# A Nanobody at the Paired Aspartates of an Iron-Protein Repressor

An aspartate sits in a loop of the HTH-type transcriptional repressor of iron proteins A, from Gammaproteobacteria, with a second aspartate directly beside it. This acidic spot, surrounded by aromatic rings and prolines, marked the site for a nanobody design. All structures and outcomes described here came from computation, and none from measured binding.

Target sequence: MNVKTNLMGFDTDLYPQKVLALRVAGIEKEEEAPFHHHHKGQLVMPLTGFAKCYIDDAVWMVPAHCAVWIPSQVPHSNQISMDADVCMLFVDQDIIGMPNKACSLSVTPLLRELIIRLAQEQQNYAKEGAVARLVDVLVDELIVMPTEQFDFPIPSEARLYQIAQRLLTNPGDRKTVGEWAAQFAMSERTLARLVKQEIGLTFGRWRGQLHIVVALQKLSMGESVQRVAEDLGYESVSAFILFFKKTLGRPPKQYMKQR

Starting nanobody: QVQLVESGGGVVQPGRSLRLSCAASGSTSSIRLMGWYRQAPGKQRELVASIMVRLRLTNYADSVKGRFTISRDNSKNTMYLQMNSLKPEDTAVYYCYANVRYDDDSGGYIYYEYWGQGTQVTVSS

Predicted complex (target, then binder):
């Protein structure tokens, strides 16, 4: 029997333990996912399914075998897929070595099993003893995980914001930088400058980050690589696979099967 | 620094409506989340509604869903809470809340919490 915890009403800040782990059922109300913040930082690690996370100014997609780190006090909302099984880790802000910005983590099999094991323990575990030693090992593993930035940032400039919303609605829109600029009464140079200034990426790379977010969601839902490539407007399945591999280091099928 | 000033509280009969306002000033471009909390006598402060500023995503406590609506006017840096079908259990001091992001020395971010002084809402016949 799987032990699953309802996060409603649970306040991690009332616990003095420096690390808490919870296993959460994947039942959600899509448009009313709770927004909250807390003094402990949070790791969201799906065991099955995926989590779509809204963190500060960006959209993240977290498939199984990946996790996202949300630092202390960062506003966020997590939408867990309907049949997902997710571990949540809450880490005291005093723990040295955790990143100061939201990021994706490549979770090793060892760390994954440590988190699952800690989630089976009582939240008020003793300060010393077997569980405390488990936590020490978990923290040692956690602080050395490689980090990545695979999110879709939402800009604040009014025209860029509207472009972002249109791309979120239709990720397969392949308008050129020039076509987008014209639609919003800008020169191509102005649009490129604003995107670089606000996001730190070229327009093409910014849109590519959205394609990764959407691809991970669709692949996690079981859609074929071919269908995803078509939905995102790629000329061929091969073109999409090359893009995905360049961005995430492995082809889509291999990336999604590595749990 | 951010300052938050609430207005719009008062005494109303059950079933009526009120609209609360929260005007933000100071470093308002750095605000990442705004919200309303409330505290009834003898109870803990609880979240009523919030809005993630950049993503424009809203969240409501179950007790107010369908009756209250949070909104924000970006041009005026003002957040609103439209409270319809008010009930006696909605009686509380309502506080405006903001979560504000600043750059830190290490290239990361630091988030600070700011609160208004509160406005009283009383629902009684």

Numbering runs sequentially along each chain, and residues belong to the nanobody unless assigned to the target. At the outset, Arg32 of CDR1 and Arg101 of CDR3 formed salt bridges with the target's Asp56 and Asp57. CDR2 lay across the target's Phe35 and Tyr54, while CDR3 also reached the target's His37 and Pro75. Each step edited the working design, the most favorable sequence up to that point.

## The CDR3 tip and the CDR2 face

Step 1 changed Asp105 to Pro in CDR3, and predicted affinity stayed about level. Neither side chain had a lasting contact with the target. Hydrogen bonds from neighboring Ser106 and Gly107 to the target's Asn100 and Lys101 gave way to one from the Gly107 backbone to the target's Asn100, apparently an even trade. The edit was not kept.

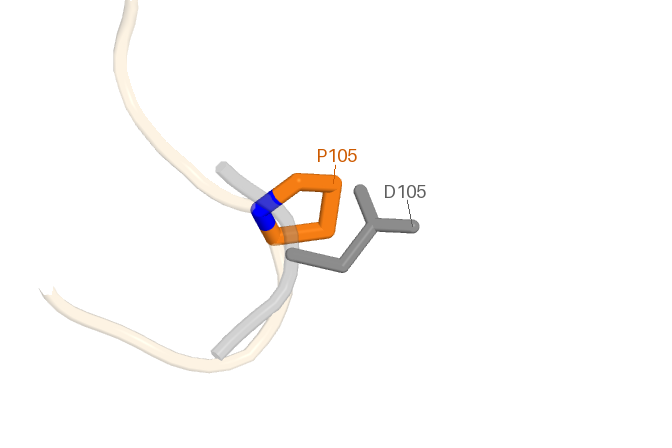
Asp105 to Pro, with the old side chain gray and the new one orange; target residues, blue in the close-ups, are too distant to appear here. Here and below, any dashes link polar atoms that lie close in one sampled model; the text follows the consensus of the predictions, so the two can differ.

Step 2 combined Leu55 to Phe in CDR2 with Tyr97 to Leu in CDR3, and predicted affinity increased. Leu55 had rested against the target's Tyr54, Asp57, Ala58 and Ile154. The broader ring covered these and extended to the target's Asp56 and Val59, while Arg54 settled against the target's Ile154 and Pro155. Leu97 gave up the tyrosine's hydrogen bond to the target's His37. Fuller coverage by the ring was a plausible cause, although neither edit was tested alone. Both were carried forward.

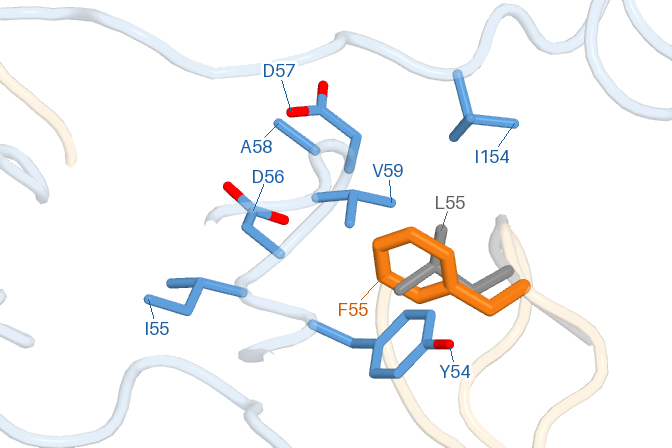
Leu55 to Phe among the target's Tyr54, Asp56, Asp57, Ala58, Val59 and Ile154.

## The target's His37 and acidic loop

In step 3, Asn99 to Tyr in CDR3 was predicted to boost binding. Like asparagine, tyrosine touched the target's Pro75 and hydrogen-bonded to the backbone of the target's Gln73. It also reached the target's His37, adding ring contact and a hydrogen bond. The pose shifted, and Leu33 and Ser50 met the target's Phe35. A ring with a polar tip seemed well suited to this partly polar surface, and Tyr99 joined the working design.

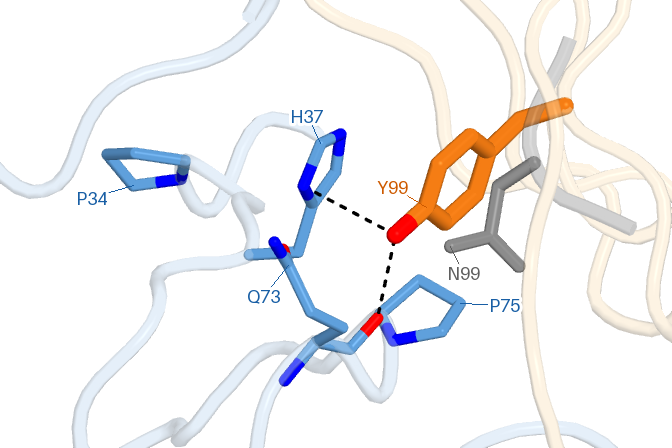
Asn99 to Tyr beside the target's Pro34, His37, Gln73 and Pro75.

Step 4 made two CDR3 edits, Arg101 to Tyr and Gly108 to Ser, and the modelled interaction got much weaker. Tyr101 hydrogen-bonded to the target's Asp56 and touched its Pro75, but a neutral side chain could not replace the salt bridges to the aspartates. Arg32 also lost hold of the target's Asp56. Ser108 gained a hydrogen bond to the target's Asn100, which probably counted for less than the lost charge pairing. Both edits were discarded.

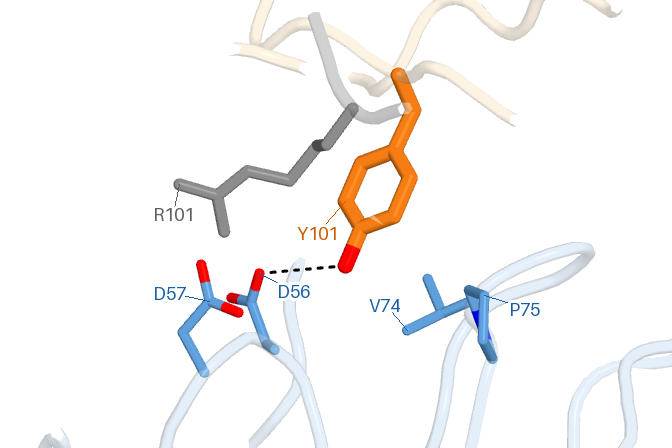
Arg101 to Tyr near the target's Asp56, Asp57, Val74 and Pro75.

With Ser29 to Arg in CDR1 and Tyr99 to Phe, step 5 gave what was expected to be a far weaker binder. Position 29 only grazed the target's Ser156, before and after. Phe99 still lay against the target's His37 and Pro75 but, lacking a hydroxyl, made no hydrogen bond to that histidine or to the target's Gln73. This suggested that the hydroxyl mattered, though Arg29 may have contributed. Neither edit stayed.

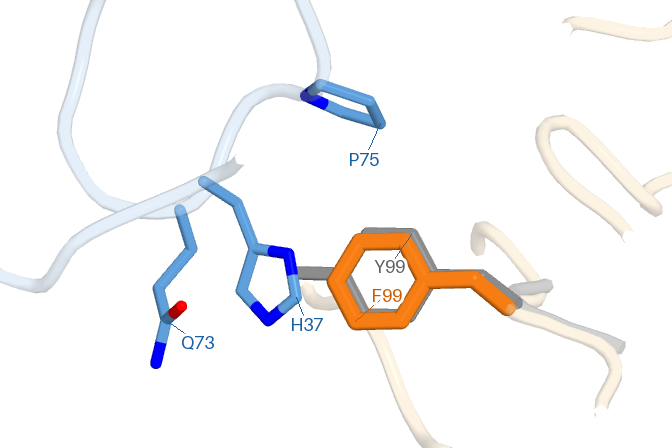
Tyr99 to Phe next to the target's His37, Gln73 and Pro75.

Step 6 paired Val53 to Ile in CDR2 with Arg101 to Tyr, and predicted affinity decreased sharply. Position 53 lost only a glancing contact with the target's Tyr161. Tyr101 touched just the target's Pro75, and Arg32 again parted from the target's Asp56. The same losses with a different companion edit pointed toward removal of Arg101 as the cause. The working design was unchanged.

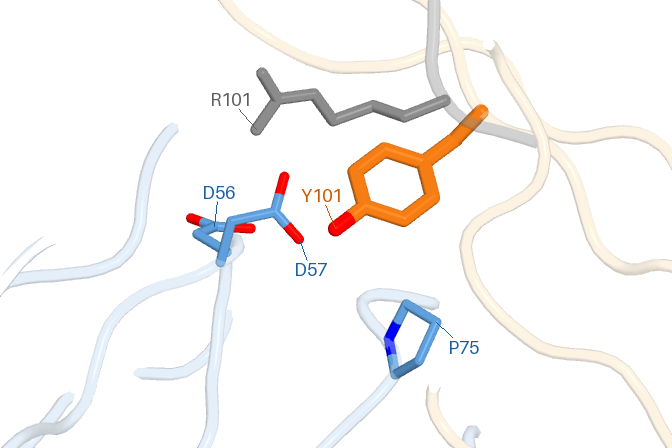
Arg101 to Tyr with the target's Asp56, Asp57 and Pro75.

Step 7, Arg32 to Asp together with Ile51 to Trp in CDR2, was computed to be strongly unfavorable. The variant could not be placed reliably on the target, so its contacts were unknown. A carboxylate facing the target's aspartates would be expected to repel them, and tryptophan may have crowded a position that had only brushed the target's Phe35. Both edits were dropped.

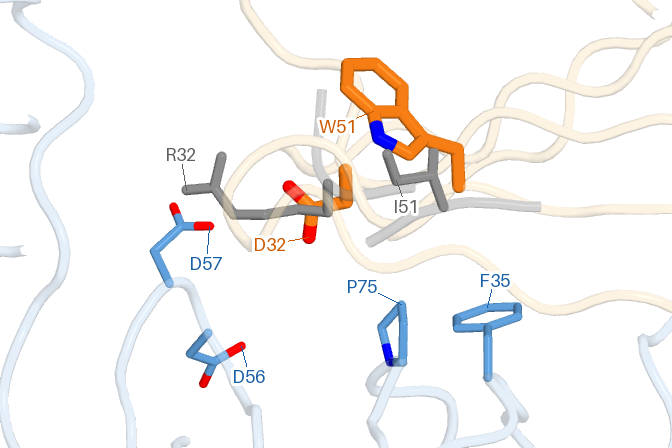
Arg32 to Asp and Ile51 to Trp, with the target's Phe35, Asp56, Asp57 and Pro75.

Step 8 tried Arg32 to Tyr alone, which was predicted to diminish binding greatly. Again no dependable binding geometry emerged. Since a neutral replacement was enough to do this, the arginine's salt bridges to the target's Asp56 and Asp57 probably helped anchor the nanobody. Arg32 was retained.

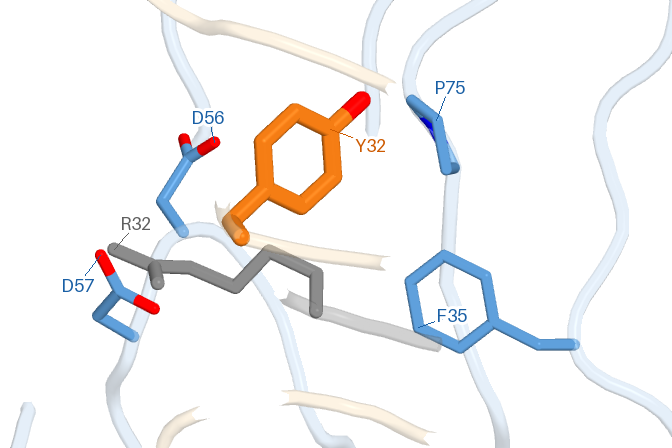
Arg32 to Tyr, shown with the target's Phe35, Asp56, Asp57 and Pro75.

## CDR2 and the flanks of CDR3

Step 9 returned Phe55 to Leu and changed Thr58 to Asp, both in CDR2, and the modelled interaction got far weaker. Leucine fell short of the target's Asp56 and Val59, and Arg54 lost its close fit against the target's Ile154. Asp58 made no lasting contact, whereas threonine had skimmed the target's Glu32, Ala33 and Phe35. Reduced coverage and a negative charge near that glutamate could both have played a part. Neither edit was adopted.

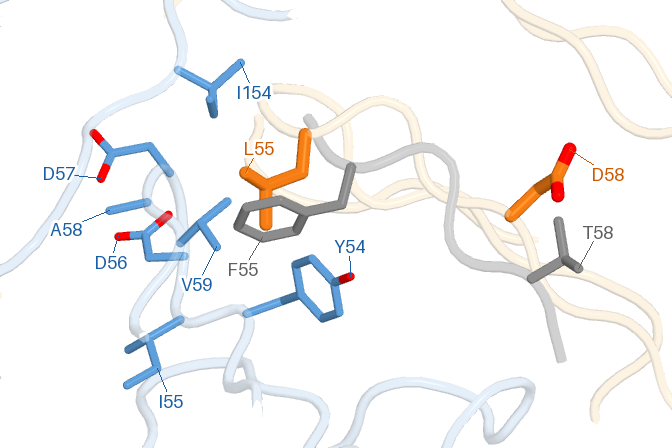
Phe55 to Leu beside the target's Tyr54, Asp56, Asp57, Ala58, Val59 and Ile154.

In step 10, Glu113 to Phe in CDR3 caused a large decrease in predicted affinity. The glutamate had by then been hydrogen-bonding to the backbone of the target's Asn2. The ring instead leaned on the target's His37, and Tyr99 lost its hydrogen bond to that histidine. Ser50 and Asn59 also left the target's Phe35. The new contact appeared to come at the expense of better ones, so Glu113 stayed.

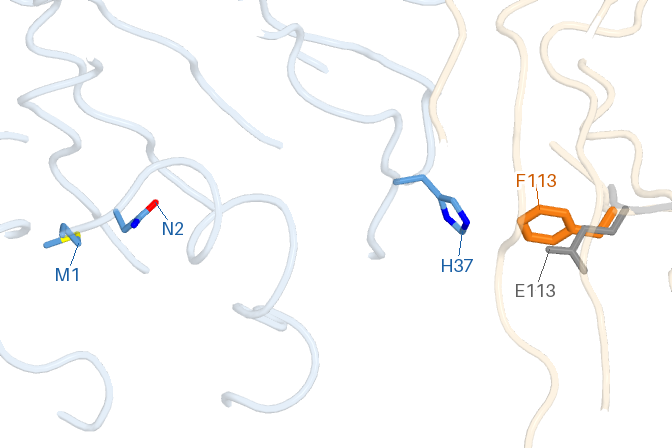
Glu113 to Phe near the target's Met1, Asn2 and His37.

Step 11 joined Phe55 to Leu with Ser106 to Arg in CDR3, and the result was expected to be a weaker binder. Position 106 kept its hydrogen bond to the target's Asn100, which used the nanobody's backbone. Leu55 once more missed the target's Asp56 and Val59, and Arg56 lost its hydrogen bond to the target's Tyr161. Read with steps 2 and 9, this supported a preference for phenylalanine at position 55. The pair was set aside.

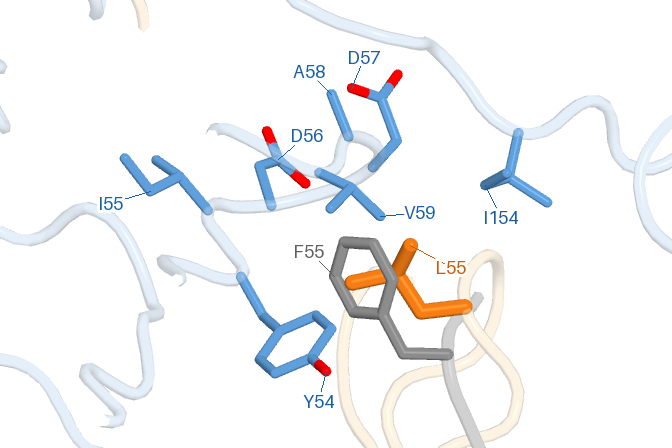
Phe55 to Leu facing the target's Tyr54, Ala58, Val59 and Ile154.

Arg101 to Asn and Glu113 to His, made together in step 12, were computed to be highly unfavorable. No trustworthy complex was obtained. Asparagine is short and uncharged, so it could not have reproduced the salt bridges to the target's aspartates, and histidine may have disturbed the region near the target's Asn2 and His37. Their shares could not be separated, and neither was kept.

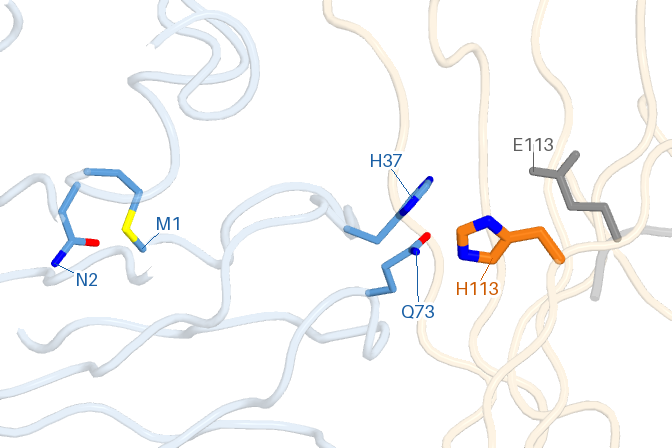
Glu113 to His with the target's Met1, Asn2, His37 and Gln73.

Step 13 changed Ile51 to Leu and Phe55 to Lys, and predicted affinity decreased steeply. The nanobody's placement became uncertain. Although the target's aspartates were close, the ring had also covered the target's Tyr54, Ala58, Val59 and Ile154, a largely nonpolar patch that would suit a charged amine poorly. An effect of Leu51 could not be excluded. The working design stood.

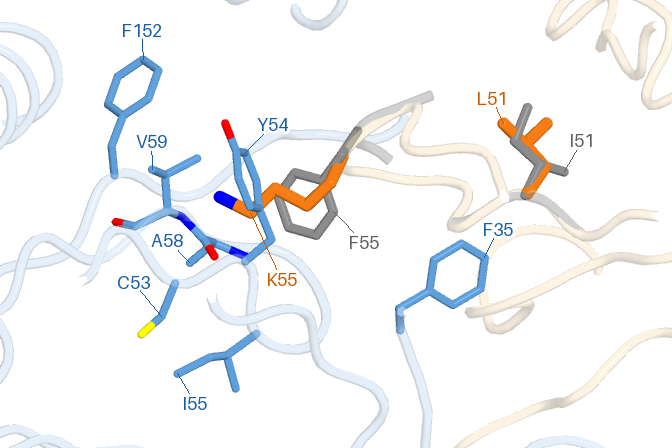
Phe55 to Lys and Ile51 to Leu, laid onto the earlier design's pose, with the target's Phe35, Tyr54, Ala58 and Val59.

In step 14, Ser50 to Met in CDR2 and Tyr111 to Arg in CDR3 were predicted to diminish binding severely. This variant also lacked a credible pose. Tyr111 had hydrogen-bonded to the target's Asp56 while lying along its Gln73, Val74 and Pro75, a fit that flexible arginine might not match. Methionine may also have been too large beside the target's Phe35. Both edits were abandoned.

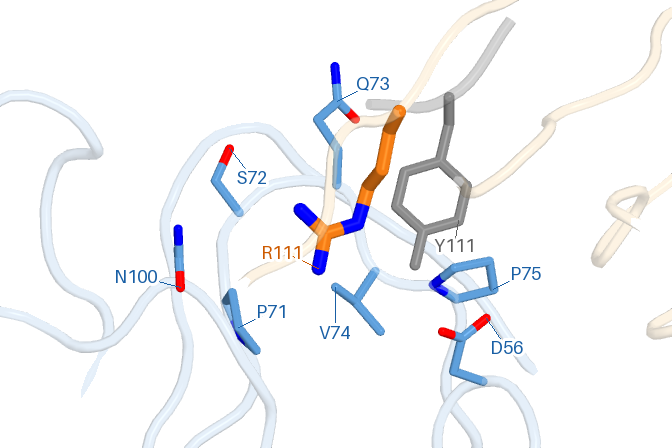
Tyr111 to Arg near the target's Asp56, Gln73, Val74 and Pro75.

Step 15 introduced Arg54 to Lys and Asn59 to Trp in CDR2, and the modelled interaction got considerably weaker. Lysine kept a hydrogen bond to the backbone of the target's Ile154 and added one to its Ser156. Despite the conserved charge, it lost the salt bridge to the target's Asp57 and the snug fit along Ile154 to Ser156. Trp59 exchanged the target's Phe35 for its Pro34. Either edit could have been responsible, and neither was carried forward.

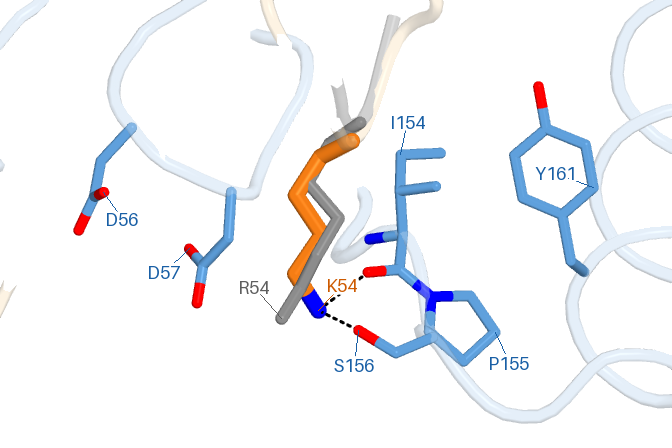
Arg54 to Lys beside the target's Asp57, Ile154, Pro155 and Ser156.

## Around the target's Phe35

Step 16 changed Leu33 to Ile in CDR1, and the variant was expected to be a stronger binder. In the working design, leucine touched the target's Phe35, whereas isoleucine met both that ring and the target's Pro75. Asn59 also gained a hydrogen bond to the backbone of the target's Phe35. Branching nearer the main chain apparently fitted this nonpolar space better, and Ile33 entered the working design.

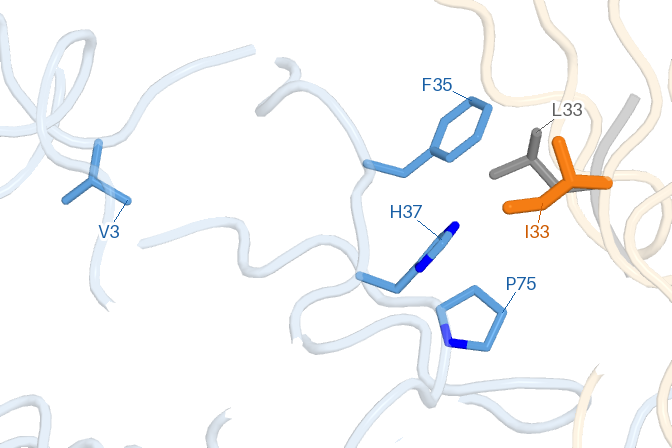
Leu33 to Ile among the target's Val3, Phe35, His37 and Pro75.

In step 17, Asn59 to Leu was computed to be very unfavorable. Leucine spread along the target from Glu32 to Phe35 but could not make the amide's hydrogen bond to the Phe35 backbone. The pose shifted, and although Ser50 took up a bond to that backbone, Arg32 lost its salt bridge to the target's Asp56. Wider local contact seemed to have cost a more valuable one elsewhere. Asn59 was retained.

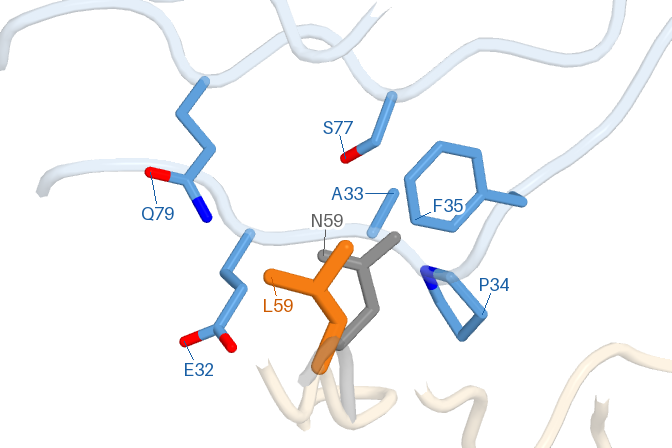
Asn59 to Leu, with the old binder laid onto the new pose, beside the target's Glu32, Ala33, Pro34 and Phe35.

## The interface as a whole

The best design overall came from step 16 and carried Leu33 to Ile, Leu55 to Phe, Tyr97 to Leu and Asn99 to Tyr. Its interface was modelled with confidence, and it was expected to be a far stronger binder than the starting nanobody.

Final nanobody: QVQLVESGGGVVQPGRSLRLSCAASGSTSSIRIMGWYRQAPGKQRELVASIMVRFRLTNYADSVKGRFTISRDNSKNTMYLQMNSLKPEDTAVYYCLAYVRYDDDSGGYIYYEYWGQGTQVTVSS

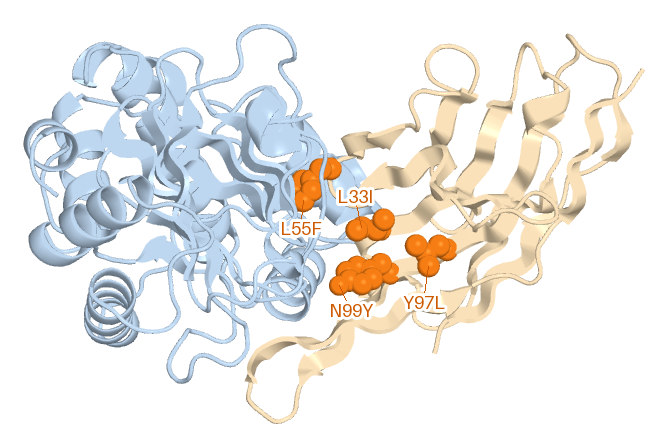
The final complex, with the target pale blue, the nanobody pale orange and the side chains that differ from the start as orange spheres.

The predictions favored arginines around the target's Asp56 and Asp57. The evidence was most direct for Arg32, recurrent for Arg101 and only suggestive for Arg54. Around this charged center they favored well-fitted nonpolar side chains: Phe55 over the patch running from the target's Tyr54 to its Ile154, and Ile33 between the target's Phe35 and Pro75. Where nonpolar surface met hydrogen-bonding groups, the preferred design used tyrosines, with Tyr99 at the target's His37 and Gln73 and Tyr111 along the target's Asp56 and Pro75.

The predictions argued against removing or reversing the arginines' charge and, less conclusively, against shrinking or charging position 55 or removing the Tyr99 hydroxyl. They also favored keeping Asn59 and Glu113 polar, since hydrophobic replacements there made new contacts while disrupting salt bridges or hydrogen bonds elsewhere.